# Reading an Antibody Interface One Mutation at a Time: A STAS-Domain Example

The target was a sulfate transporter/antisigma-factor antagonist STAS protein from Marinomonas; the sequence shown may be one domain of it.

Target sequence: MINCVKRDGVATIEIQGAFDFSCHKGFTEAIEKLKAEEVVRVDLSQTTYLDSSALGMLILLRDHVKVVNGSVVLFSPDETVNNALKMANFDRLFKIER

The binder was an antibody Fv, a heavy chain (H:) paired with a light chain (L:). Residues are numbered sequentially along each chain.

Starting design: VH: EVQLVESGGGLVQPGGSLRLSCAASGFTFSDYAMHWVRQATGKGLEWVSGILIGGATFYPDSVKGRFTISRENAKNSLYLQMNSLRAGDTAVYYCARDRGYYGGFGWNLDVWGQGTTVTVSS VL: DIQMTQSPSTLSASVGDRVTITCRASQSIRNSLAWYQQKPGKAPKLLIYKASTLQSGVPSRFSGSGSGTEFTLTISSLQPDDFATYYCKQDYILITFGQGTKVEIK

Folding the sequences together gives this model.
Amino acid sequence: MINCVKRDGVATIEIQGAFDFSCHKGFTEAIEKLKAEEVVRVDLSQTTYLDSSALGMLILLRDHVKVVNGSVVLFSPDETVNNALKMANFDRLFKIER
Amino acid sequence: EVQLVESGGGLVQPGGSLRLSCAASGFTFSDYAMHWVRQATGKGLEWVSGILIGGATFYPDSVKGRFTISRENAKNSLYLQMNSLRAGDTAVYYCARDRGYYGGFGWNLDVWGQGTTVTVSS
Amino acid sequence: DIQMTQSPSTLSASVGDRVTITCRASQSIRNSLAWYQQKPGKAPKLLIYKASTLQSGVPSRFSGSGSGTEFTLTISSLQPDDFATYYCKQDYILITFGQGTKVEIK
């Protein structure tokens, strides 16, 4: 489940459950609603699973946000999701906050 | 007709460098992620690099720090710069297109070149 | 890294046989598995992705099943064109191939 909330110039994309290819439509729609926010947070606190499709969606988000000089922060991944991000070296591509 | 053609293979001594090229045609190159996969004689397939549409690059530990994937979308070309080559890098190197839709995913390789051979031998 | 182990390494079969190849992942990869076919001197060909989805142009005698850590490629009635080496590949995180299964004429 994908939900996007905007507050104080920050857009937060919340991902509940599995972050896999089934999220593509909702994630793309969330990207299309962005209006040059300086920071976009991806809230992974309720994310139970993340795969290579999700890695690609995160890169798509980063590229979209980069056009308007914004940045992407990955927020609160659990141990399983954080390990998946580290296997792909995403800790070098994104700021990951707890 | 979708085609990928690799070139730049050859014989090189350990510690040497080599740059592989892949010419793409028959599709909108800039819409696809691209990969390199190698295969040593009598051995299995090994993924060695990928590059996404946005330019993000990925490598397994076996080649990280030694190999650099890059692309020139205007020239429909993919490259693999290989440095600090070892005997274990001897293989046929395939250029492959990621099957994925717009945005670069499936991580499934639907179009492959014929390969170019790299031999690392003293 | 996620390790992919295929069995058997080599399989002898006759035309018309039902052939089954197994692939095991070192951790759950859900359905993020593909099968490739490779004939000698040729580049690999994608057969199946997402564990069970047939790539366009691939004959319906090929099928895939499984999820999690255990996956199976089945050829319902082996044809002469099917003698080849088969590789599974995970794409849960990055890409890892299995070591291959060679299907030979009995």

Every structure here was computed, and no laboratory affinity measurement supports any statement about binding: all of them are predictions.

In the starting model, both chains met a largely nonpolar patch of target helices and the loop beside it. H:Leu52 and H:Ala56 lay against target Ile59, H:Phe58 against target Phe90, and H:Phe105 against target Gly56. H:Trp107 packed on target Ser52 and hydrogen-bonded to its backbone. From the light chain, L:Arg30 rested on target Tyr49, while L:Asp91, L:Tyr92 and L:Leu94 made backbone hydrogen bonds to target Ser52. L:Ile93 sat among target Asp51, Ala84 and Met87.

Each mutant below was built on the best design so far, called the reference.

## 1. L:Ile93 to Val

L:Ile93, in CDR-L3, packed against target Asp51, Ala84 and Met87. The mutation kept a branched, greasy side chain but made it one carbon smaller.

Predicted binding was weaker, so the reference stood. L:Val93 still touched target Ala84 and Met87 but no longer reached target Asp51. The shorter side chain probably filled this spot less well.

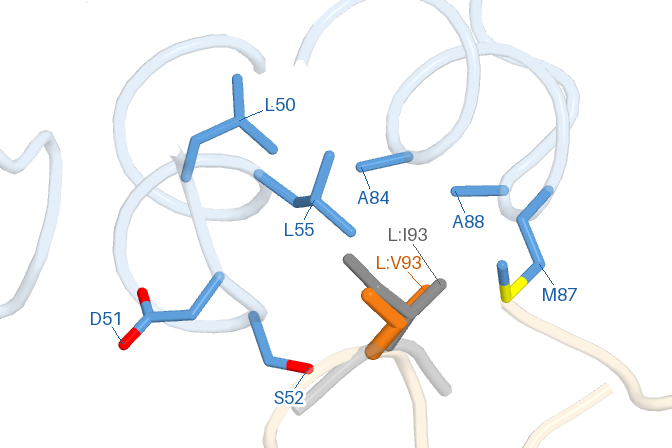
Close-up of L:Ile93 to Val, with the old side chain in gray, the new one in orange and target residues, including Asp51, Ala84 and Met87, in blue. In every panel, a dashed line is a polar contact in that particular model; the description keeps to bonds found in a majority of the models.

## 2. L:Ser32 to His with L:Ile93 to Asn

L:Ser32, in CDR-L1, made only slight contact with target Tyr49 and Asp51. L:Ile93 held the nonpolar position described above, and Asn would put a polar amide there.

This mutant fell far behind the reference in the prediction and was dropped. The model was too uncertain for new contacts to be read. A polar group facing target Ala84 and Met87 is a plausible cause, but the pair cannot be separated.

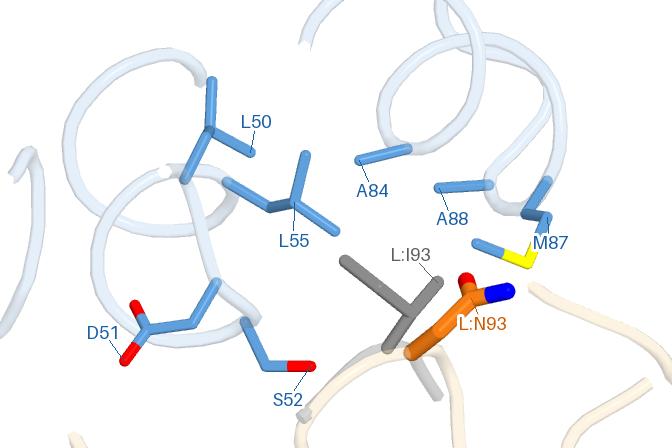
Close-up of L:Ile93 to Asn, the variant laid onto the earlier design's pose, near target Asp51, Ala84 and Met87.

## 3. H:Tyr101 to Phe

H:Tyr101, in CDR-H3, had no lasting contact with the target. The mutation removed its hydroxyl and kept the aromatic ring.

In silico, the mutant was level with the reference, which was retained. H:Phe101 now lay against target Phe21, and L:Gln27 gained contact with target Met87. The unchanged result suggests that the hydroxyl had mattered little to the target.

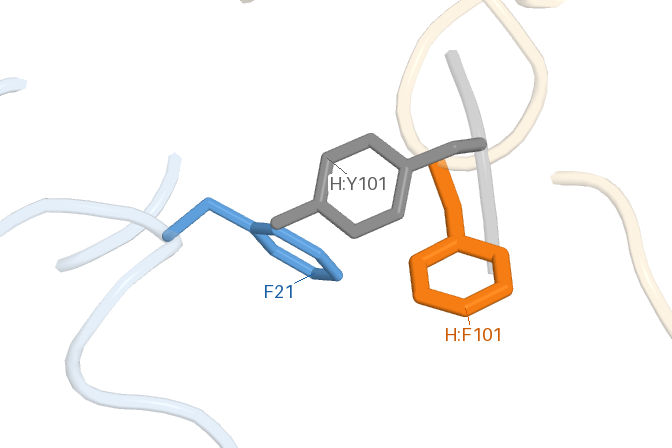
Close-up of H:Tyr101 to Phe, the old binder laid onto the new pose, near target Phe21.

## 4. H:Gly54 to Ala with L:Leu94 to Val

H:Gly54, in CDR-H2, just grazed target Asp63. L:Leu94, in CDR-L3, packed on target Ala88 and made a backbone hydrogen bond to target Ser52. One mutation added a methyl group; the other shortened a nonpolar side chain.

The modelled interface deteriorated, and neither mutation was kept. No reliable contacts could be assigned to either new residue. The smaller Val may have covered target Ala88 less well, though the added methyl at H:54 could equally be to blame.

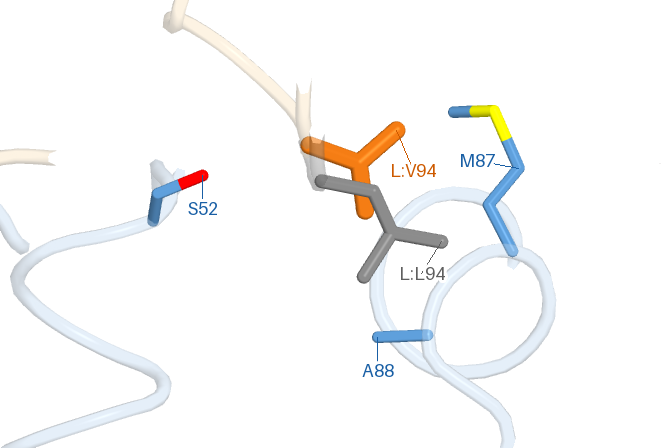
Close-up of L:Leu94 to Val, near target Ser52, Met87 and Ala88.

## 5. L:Asp91 to Ala

L:Asp91, in CDR-L3, met target Ser52 through a hydrogen bond from its own backbone. The mutation removed the acidic side chain but left the backbone in place.

The prediction put the two designs about equal, and the reference was unchanged. L:Ala91 kept the same backbone hydrogen bond, and L:Arg30 gained a salt bridge with target Asp20. Since the listed contact never depended on the carboxylate, its loss was probably easy to absorb.

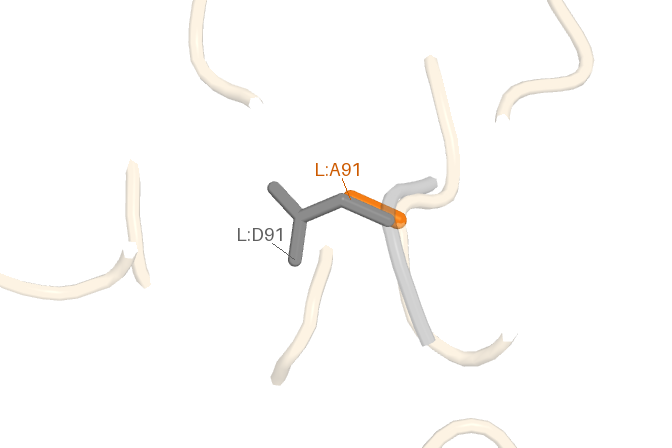
Close-up of L:Asp91 to Ala, with no target residue close enough to be drawn.

## 6. L:Arg30 to Tyr with L:Ile93 to Tyr

L:Arg30, in CDR-L1, lay against target Tyr49, while L:Ile93 packed on target Asp51, Ala84 and Met87. Here a positive charge and a compact nonpolar group were both exchanged for bulky phenols.

The mutant was predicted to bind far more weakly, and both mutations were discarded. Its pose was too doubtful to show replacement contacts. Lost charge at L:30 and excess bulk at L:93 are both reasonable suspects, and this mutant cannot choose between them.

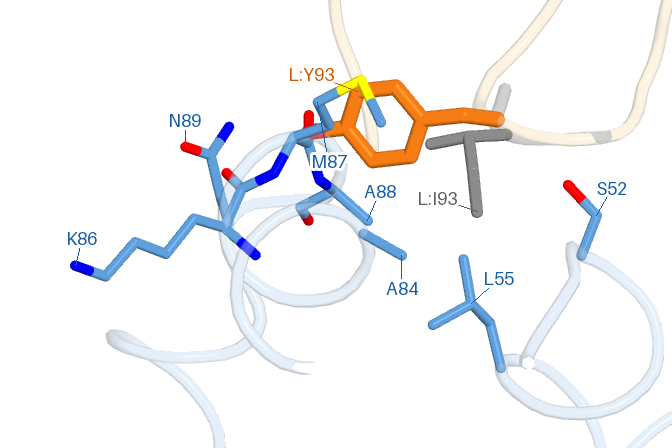
Close-up of L:Ile93 to Tyr, the variant laid onto the earlier design's pose, near target Ala84, Met87 and Ala88.

## 7. H:Leu52 to Ala with L:Lys50 to Tyr

H:Leu52, in CDR-H2, packed on target Ile59. L:Lys50, in CDR-L2, made marginal contact with target Phe21. The first mutation cut back a nonpolar side chain; the second replaced a charged one with an aromatic.

This mutant underperformed in silico, leaving the reference in place. H:Ala52 only skimmed target Ile59 and Asp63, and L:Tyr50 found no steady partner. H:Ala56 moved from target Ile59 to Leu93, H:Phe58 touched target Ile59 and Leu93, and L:Ile93 lost target Asp51. The smaller surface at H:52 may have contributed, but the two effects remain mixed.

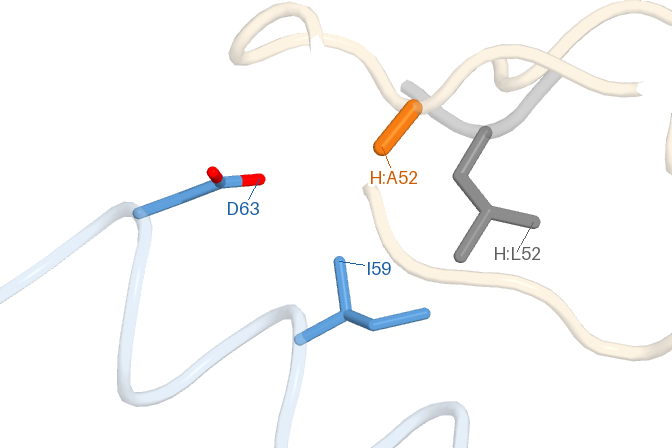
Close-up of H:Leu52 to Ala, near target Ile59 and Asp63.

## 8. L:Lys50 to Leu with L:Leu94 to Ala

L:Lys50 had its marginal contact with target Phe21; L:Leu94 packed on target Ala88 and hydrogen-bonded through its backbone to target Ser52. The mutations removed a charge at one site and most of a nonpolar side chain at the other.

Predicted binding was far weaker, and the reference remained. The contacts of both new residues were unresolved. Lost nonpolar surface at L:94 could explain part of the drop, but the change at L:50 clouds that reading.

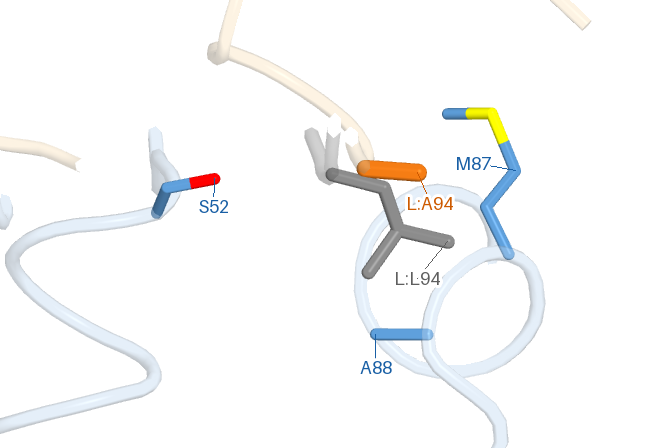
Close-up of L:Leu94 to Ala, the variant laid onto the earlier design's pose, near target Ser52, Met87 and Ala88.

## 9. H:Phe105 to Asn

H:Phe105, in CDR-H3, packed against target Gly56. The mutation replaced its large aromatic ring with a small polar amide.

The computed ranking barely moved, and the reference was kept. H:Asn105 had no lasting target contact. The ring's contact with a residue that has no side chain was probably worth little.

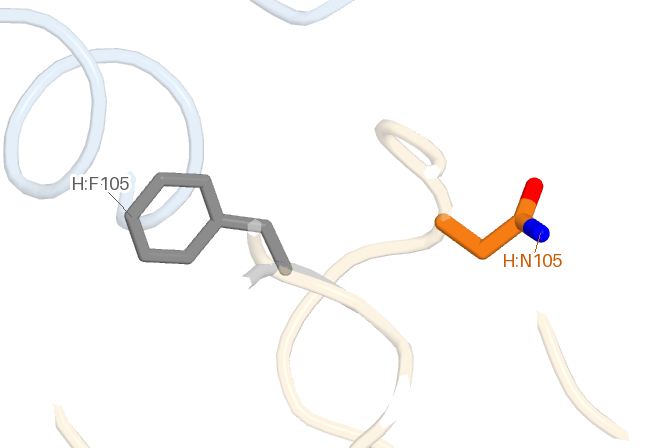
Close-up of H:Phe105 to Asn, the old binder laid onto the new pose, with no target residue close enough to be drawn.

## 10. L:Arg30 to Val

L:Arg30 packed on target Tyr49, in a region that also contains target Asp20. Changed alone, it became a shorter, uncharged, nonpolar residue.

The mutant came out far behind in the prediction, so Arg stayed. No dependable contacts could be read for L:Val30. Losing a positive charge close to an acidic target residue is the likeliest explanation.

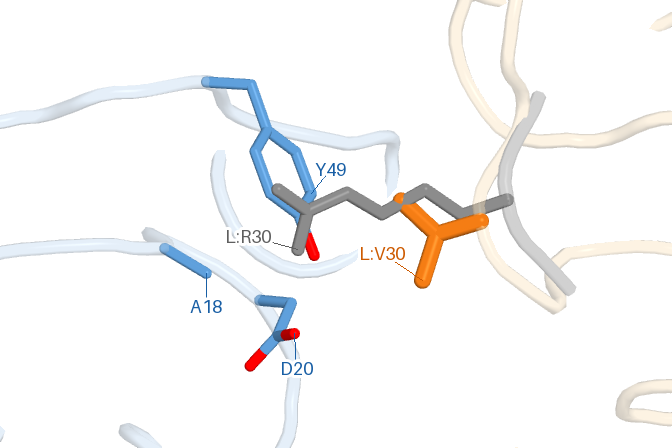
Close-up of L:Arg30 to Val, near target Ala18, Asp20 and Tyr49.

## 11. H:Phe58 to Asn

H:Phe58, in CDR-H2, packed against target Phe90. This single mutation exchanged an aromatic ring for a polar amide.

The modelled interface deteriorated sharply, and the reference kept its Phe. The new residue's placement was not trustworthy. Asn probably could not replace the nonpolar contact between the two rings.

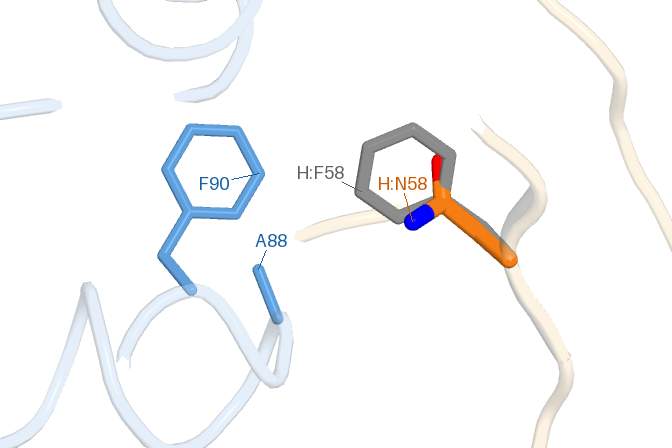
Close-up of H:Phe58 to Asn, the variant laid onto the earlier design's pose, near target Ala88 and Phe90.

## 12. L:Arg30 to Tyr with L:Ile93 to Phe

L:Arg30 again began against target Tyr49, and L:Ile93 among target Asp51, Ala84 and Met87. The L:93 mutation stayed fully nonpolar but introduced a larger, flat ring.

Far weaker binding was predicted, and neither mutation was adopted. The contacts were again unclear. Phe may have been too large for the space Ile occupied, although the loss of Arg could account for much of the result.

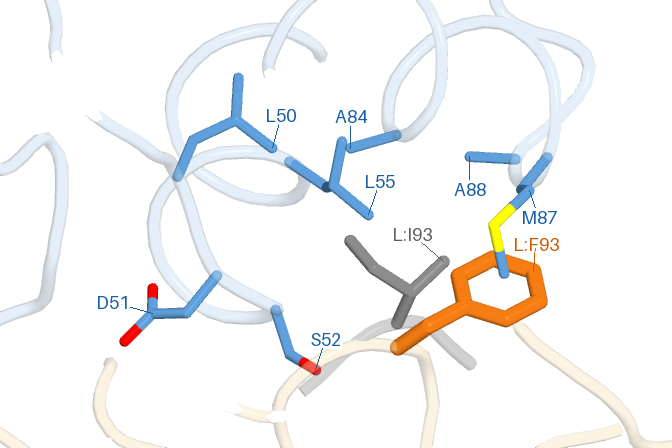
Close-up of L:Ile93 to Phe, near target Asp51, Ala84 and Met87.

## 13. H:Gly103 to Phe with L:Tyr92 to Phe

H:Gly103, in CDR-H3, had no steady target contact. L:Tyr92, in CDR-L3, packed on target Tyr49 and Asp51, hydrogen-bonded through its side chain to the backbone of target Leu50, and paired backbone to backbone with target Ser52. One mutation added a ring; the other removed a hydroxyl.

The mutant outperformed the reference in silico, and both mutations were carried forward in a new reference. H:Phe103 packed on target His24 and Leu60. L:Phe92 lost the hydrogen bond to Leu50 but kept its packing and its backbone bonds to Ser52, while L:Ile2 gained target Met87. New aromatic surface at H:103 may have helped, but neither mutation was tested alone.

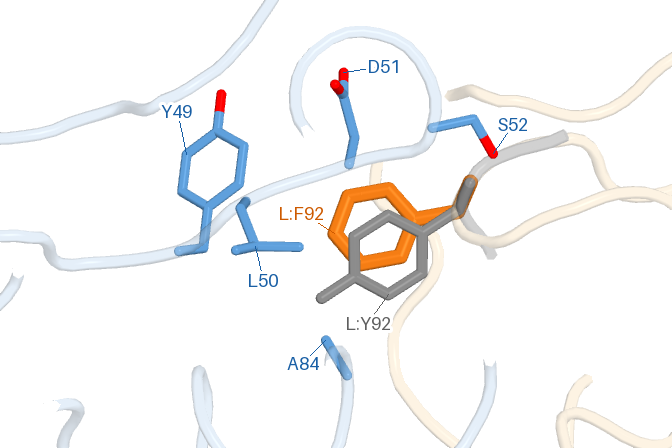
Close-up of L:Tyr92 to Phe, near target Tyr49, Leu50, Asp51 and Ser52.

## 14. H:Phe103 to Val with L:Arg30 to Ser

In the new reference, H:Phe103 packed on target His24 and Leu60, and L:Arg30 on target Tyr49. The mutations replaced the ring with a smaller nonpolar group and the charged side chain with a short polar one.

This mutant was predicted to bind far more weakly, so H:Phe103 and L:Arg30 both stayed. Neither new residue could be placed with confidence. The missing positive charge is a likely contributor; the effect of H:Val103 cannot be separated from it.

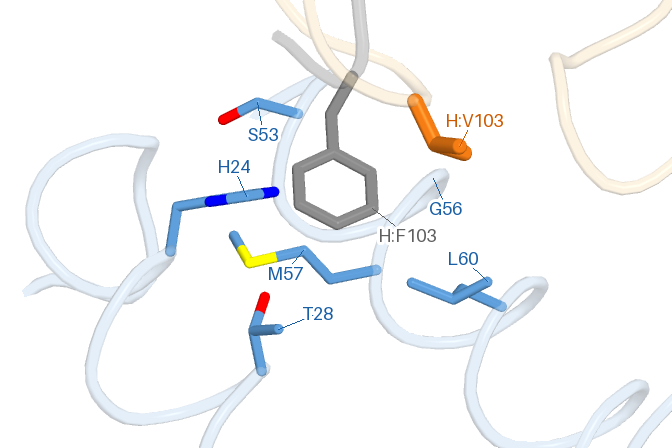
Close-up of H:Phe103 to Val, near target His24, Gly56 and Leu60.

## 15. H:Ala56 to Leu with L:Arg30 to Ser

H:Ala56, in CDR-H2, packed on target Ile59, and L:Arg30 on target Tyr49. The heavy-chain mutation enlarged a small nonpolar side chain; the light-chain one again removed the charge.

In the prediction, the mutant landed far behind, and the reference stood. Its contacts could not be resolved. Loss of the Arg charge may explain much of this, leaving the effect of a larger residue at H:56 open.

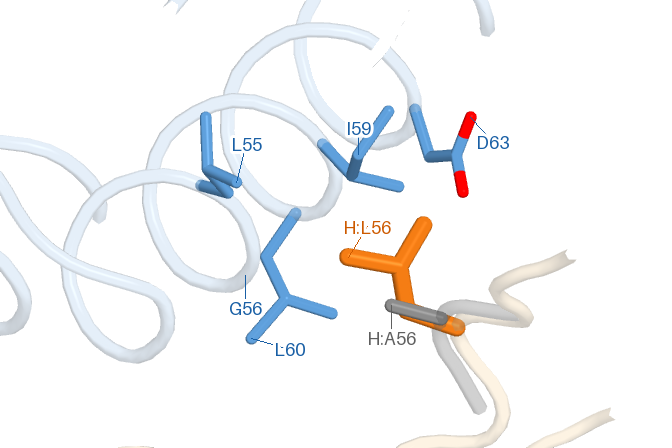
Close-up of H:Ala56 to Leu, the variant laid onto the earlier design's pose, near target Gly56, Ile59 and Leu60.

## 16. H:Gly104 to Ala

H:Gly104, in CDR-H3, lacked a steady target contact. The mutation added a single methyl group.

Predicted binding was essentially unchanged, and Gly was retained. H:Ala104 came only marginally near target Phe21, while H:Leu52 gained target Ile59 and H:Phe103 gained target Phe21. The contacts do not explain why these gains brought no predicted benefit.

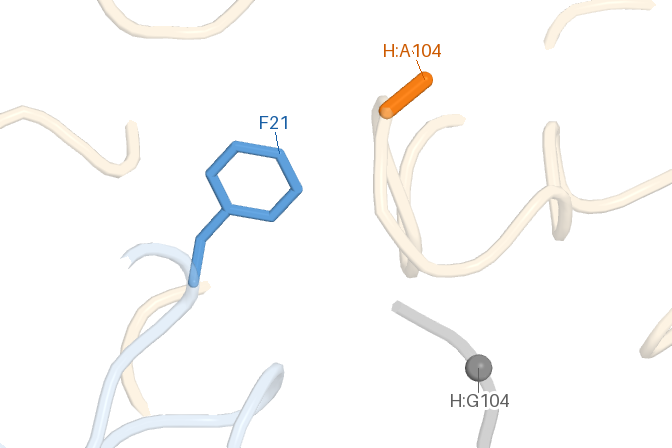
Close-up of H:Gly104 to Ala, the old binder laid onto the new pose, near target Phe21.

## 17. L:Asn31 to Ser

L:Asn31, in CDR-L1, had no steady contact with the target. The mutation substituted a smaller polar side chain.

The mutant matched the reference in the prediction, and Asn remained. L:Ser31 had no steady target contact either, which fits a position that contributes little directly.

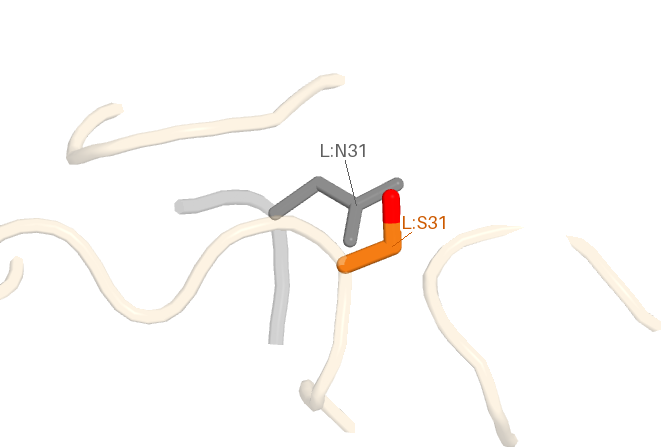
Close-up of L:Asn31 to Ser, with no target residue close enough to be drawn.

## 18. L:Ser32 to Tyr

L:Ser32, in CDR-L1, had no steady target contact in the current reference. The mutation introduced a much larger side chain, combining an aromatic ring with a hydroxyl.

The mutant came out ahead in the prediction, and L:Tyr32 was carried forward. It packed on target Asp51 and hydrogen-bonded to it. The likely benefit was a side chain large enough to reach this acidic residue and polar enough to bond with it.

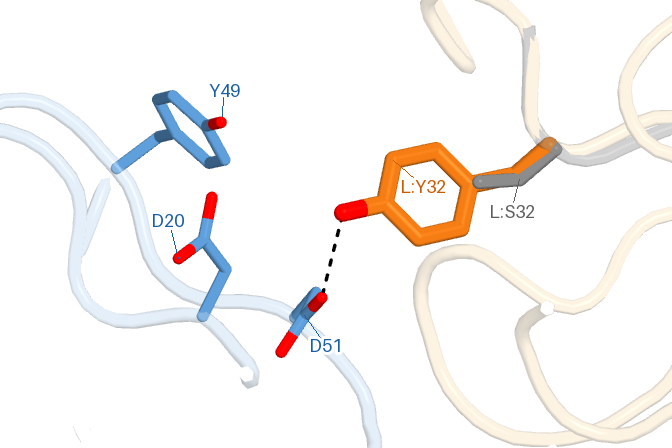
Close-up of L:Ser32 to Tyr, near target Asp20, Tyr49 and Asp51.

## The final design

The best design overall was this last mutant, which combined H:Gly103 to Phe, L:Tyr92 to Phe and L:Ser32 to Tyr. Its predicted binding was far stronger than that of the starting design.

Final design: VH: EVQLVESGGGLVQPGGSLRLSCAASGFTFSDYAMHWVRQATGKGLEWVSGILIGGATFYPDSVKGRFTISRENAKNSLYLQMNSLRAGDTAVYYCARDRGYYFGFGWNLDVWGQGTTVTVSS VL: DIQMTQSPSTLSASVGDRVTITCRASQSIRNYLAWYQQKPGKAPKLLIYKASTLQSGVPSRFSGSGSGTEFTLTISSLQPDDFATYYCKQDFILITFGQGTKVEIK

In its confidently modelled interface, H:Phe58 packed on target Leu55, Gly56, Ile59 and Phe90, and H:Asp61 hydrogen-bonded to target Asn89. H:Phe103 had no listed target contact in this last model, so its part in the improvement remains uncertain.

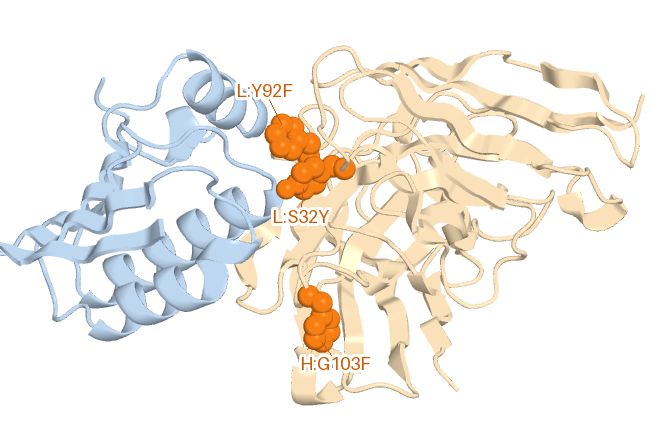
The whole final complex, with the target in pale blue, the binder in pale orange and the side chains that differ from the start as orange spheres.

## What this target wants from a binder

The predictions favored an aromatic residue at H:58, against the nonpolar helices around target Ile59 and Phe90; polar Asn there was costly. They also favored Arg at L:30, beside target Tyr49 and Asp20. Val failed there alone, and Ser and Tyr failed in pairs, so uncharged replacements are best avoided.

At L:93, Ile was the best residue tried. Val alone was worse, while Asn, Tyr and Phe appeared only in poor pairs, which hints at a medium-sized nonpolar side chain. At L:32, Tyr was favored for its contact with target Asp51; His was tried only alongside L:Asn93 and remains unjudged.

L:91 and L:92 met target Ser52 through their backbones, so their side chains appeared more open to change: Ala was neutral at L:91, and Phe at L:92 belonged to an improved pair. Leu at H:52 and L:94, and small Ala at H:56, are sensible to keep, but the evidence comes only from paired mutations. The benefit of Phe at H:103 is equally unproven.

The single changes tried at H:101, H:104, H:105 and L:31 made little predicted difference. The predictions therefore favor protecting the nonpolar contacts and the Arg charge first, then adding side chains that can reach target Asp51.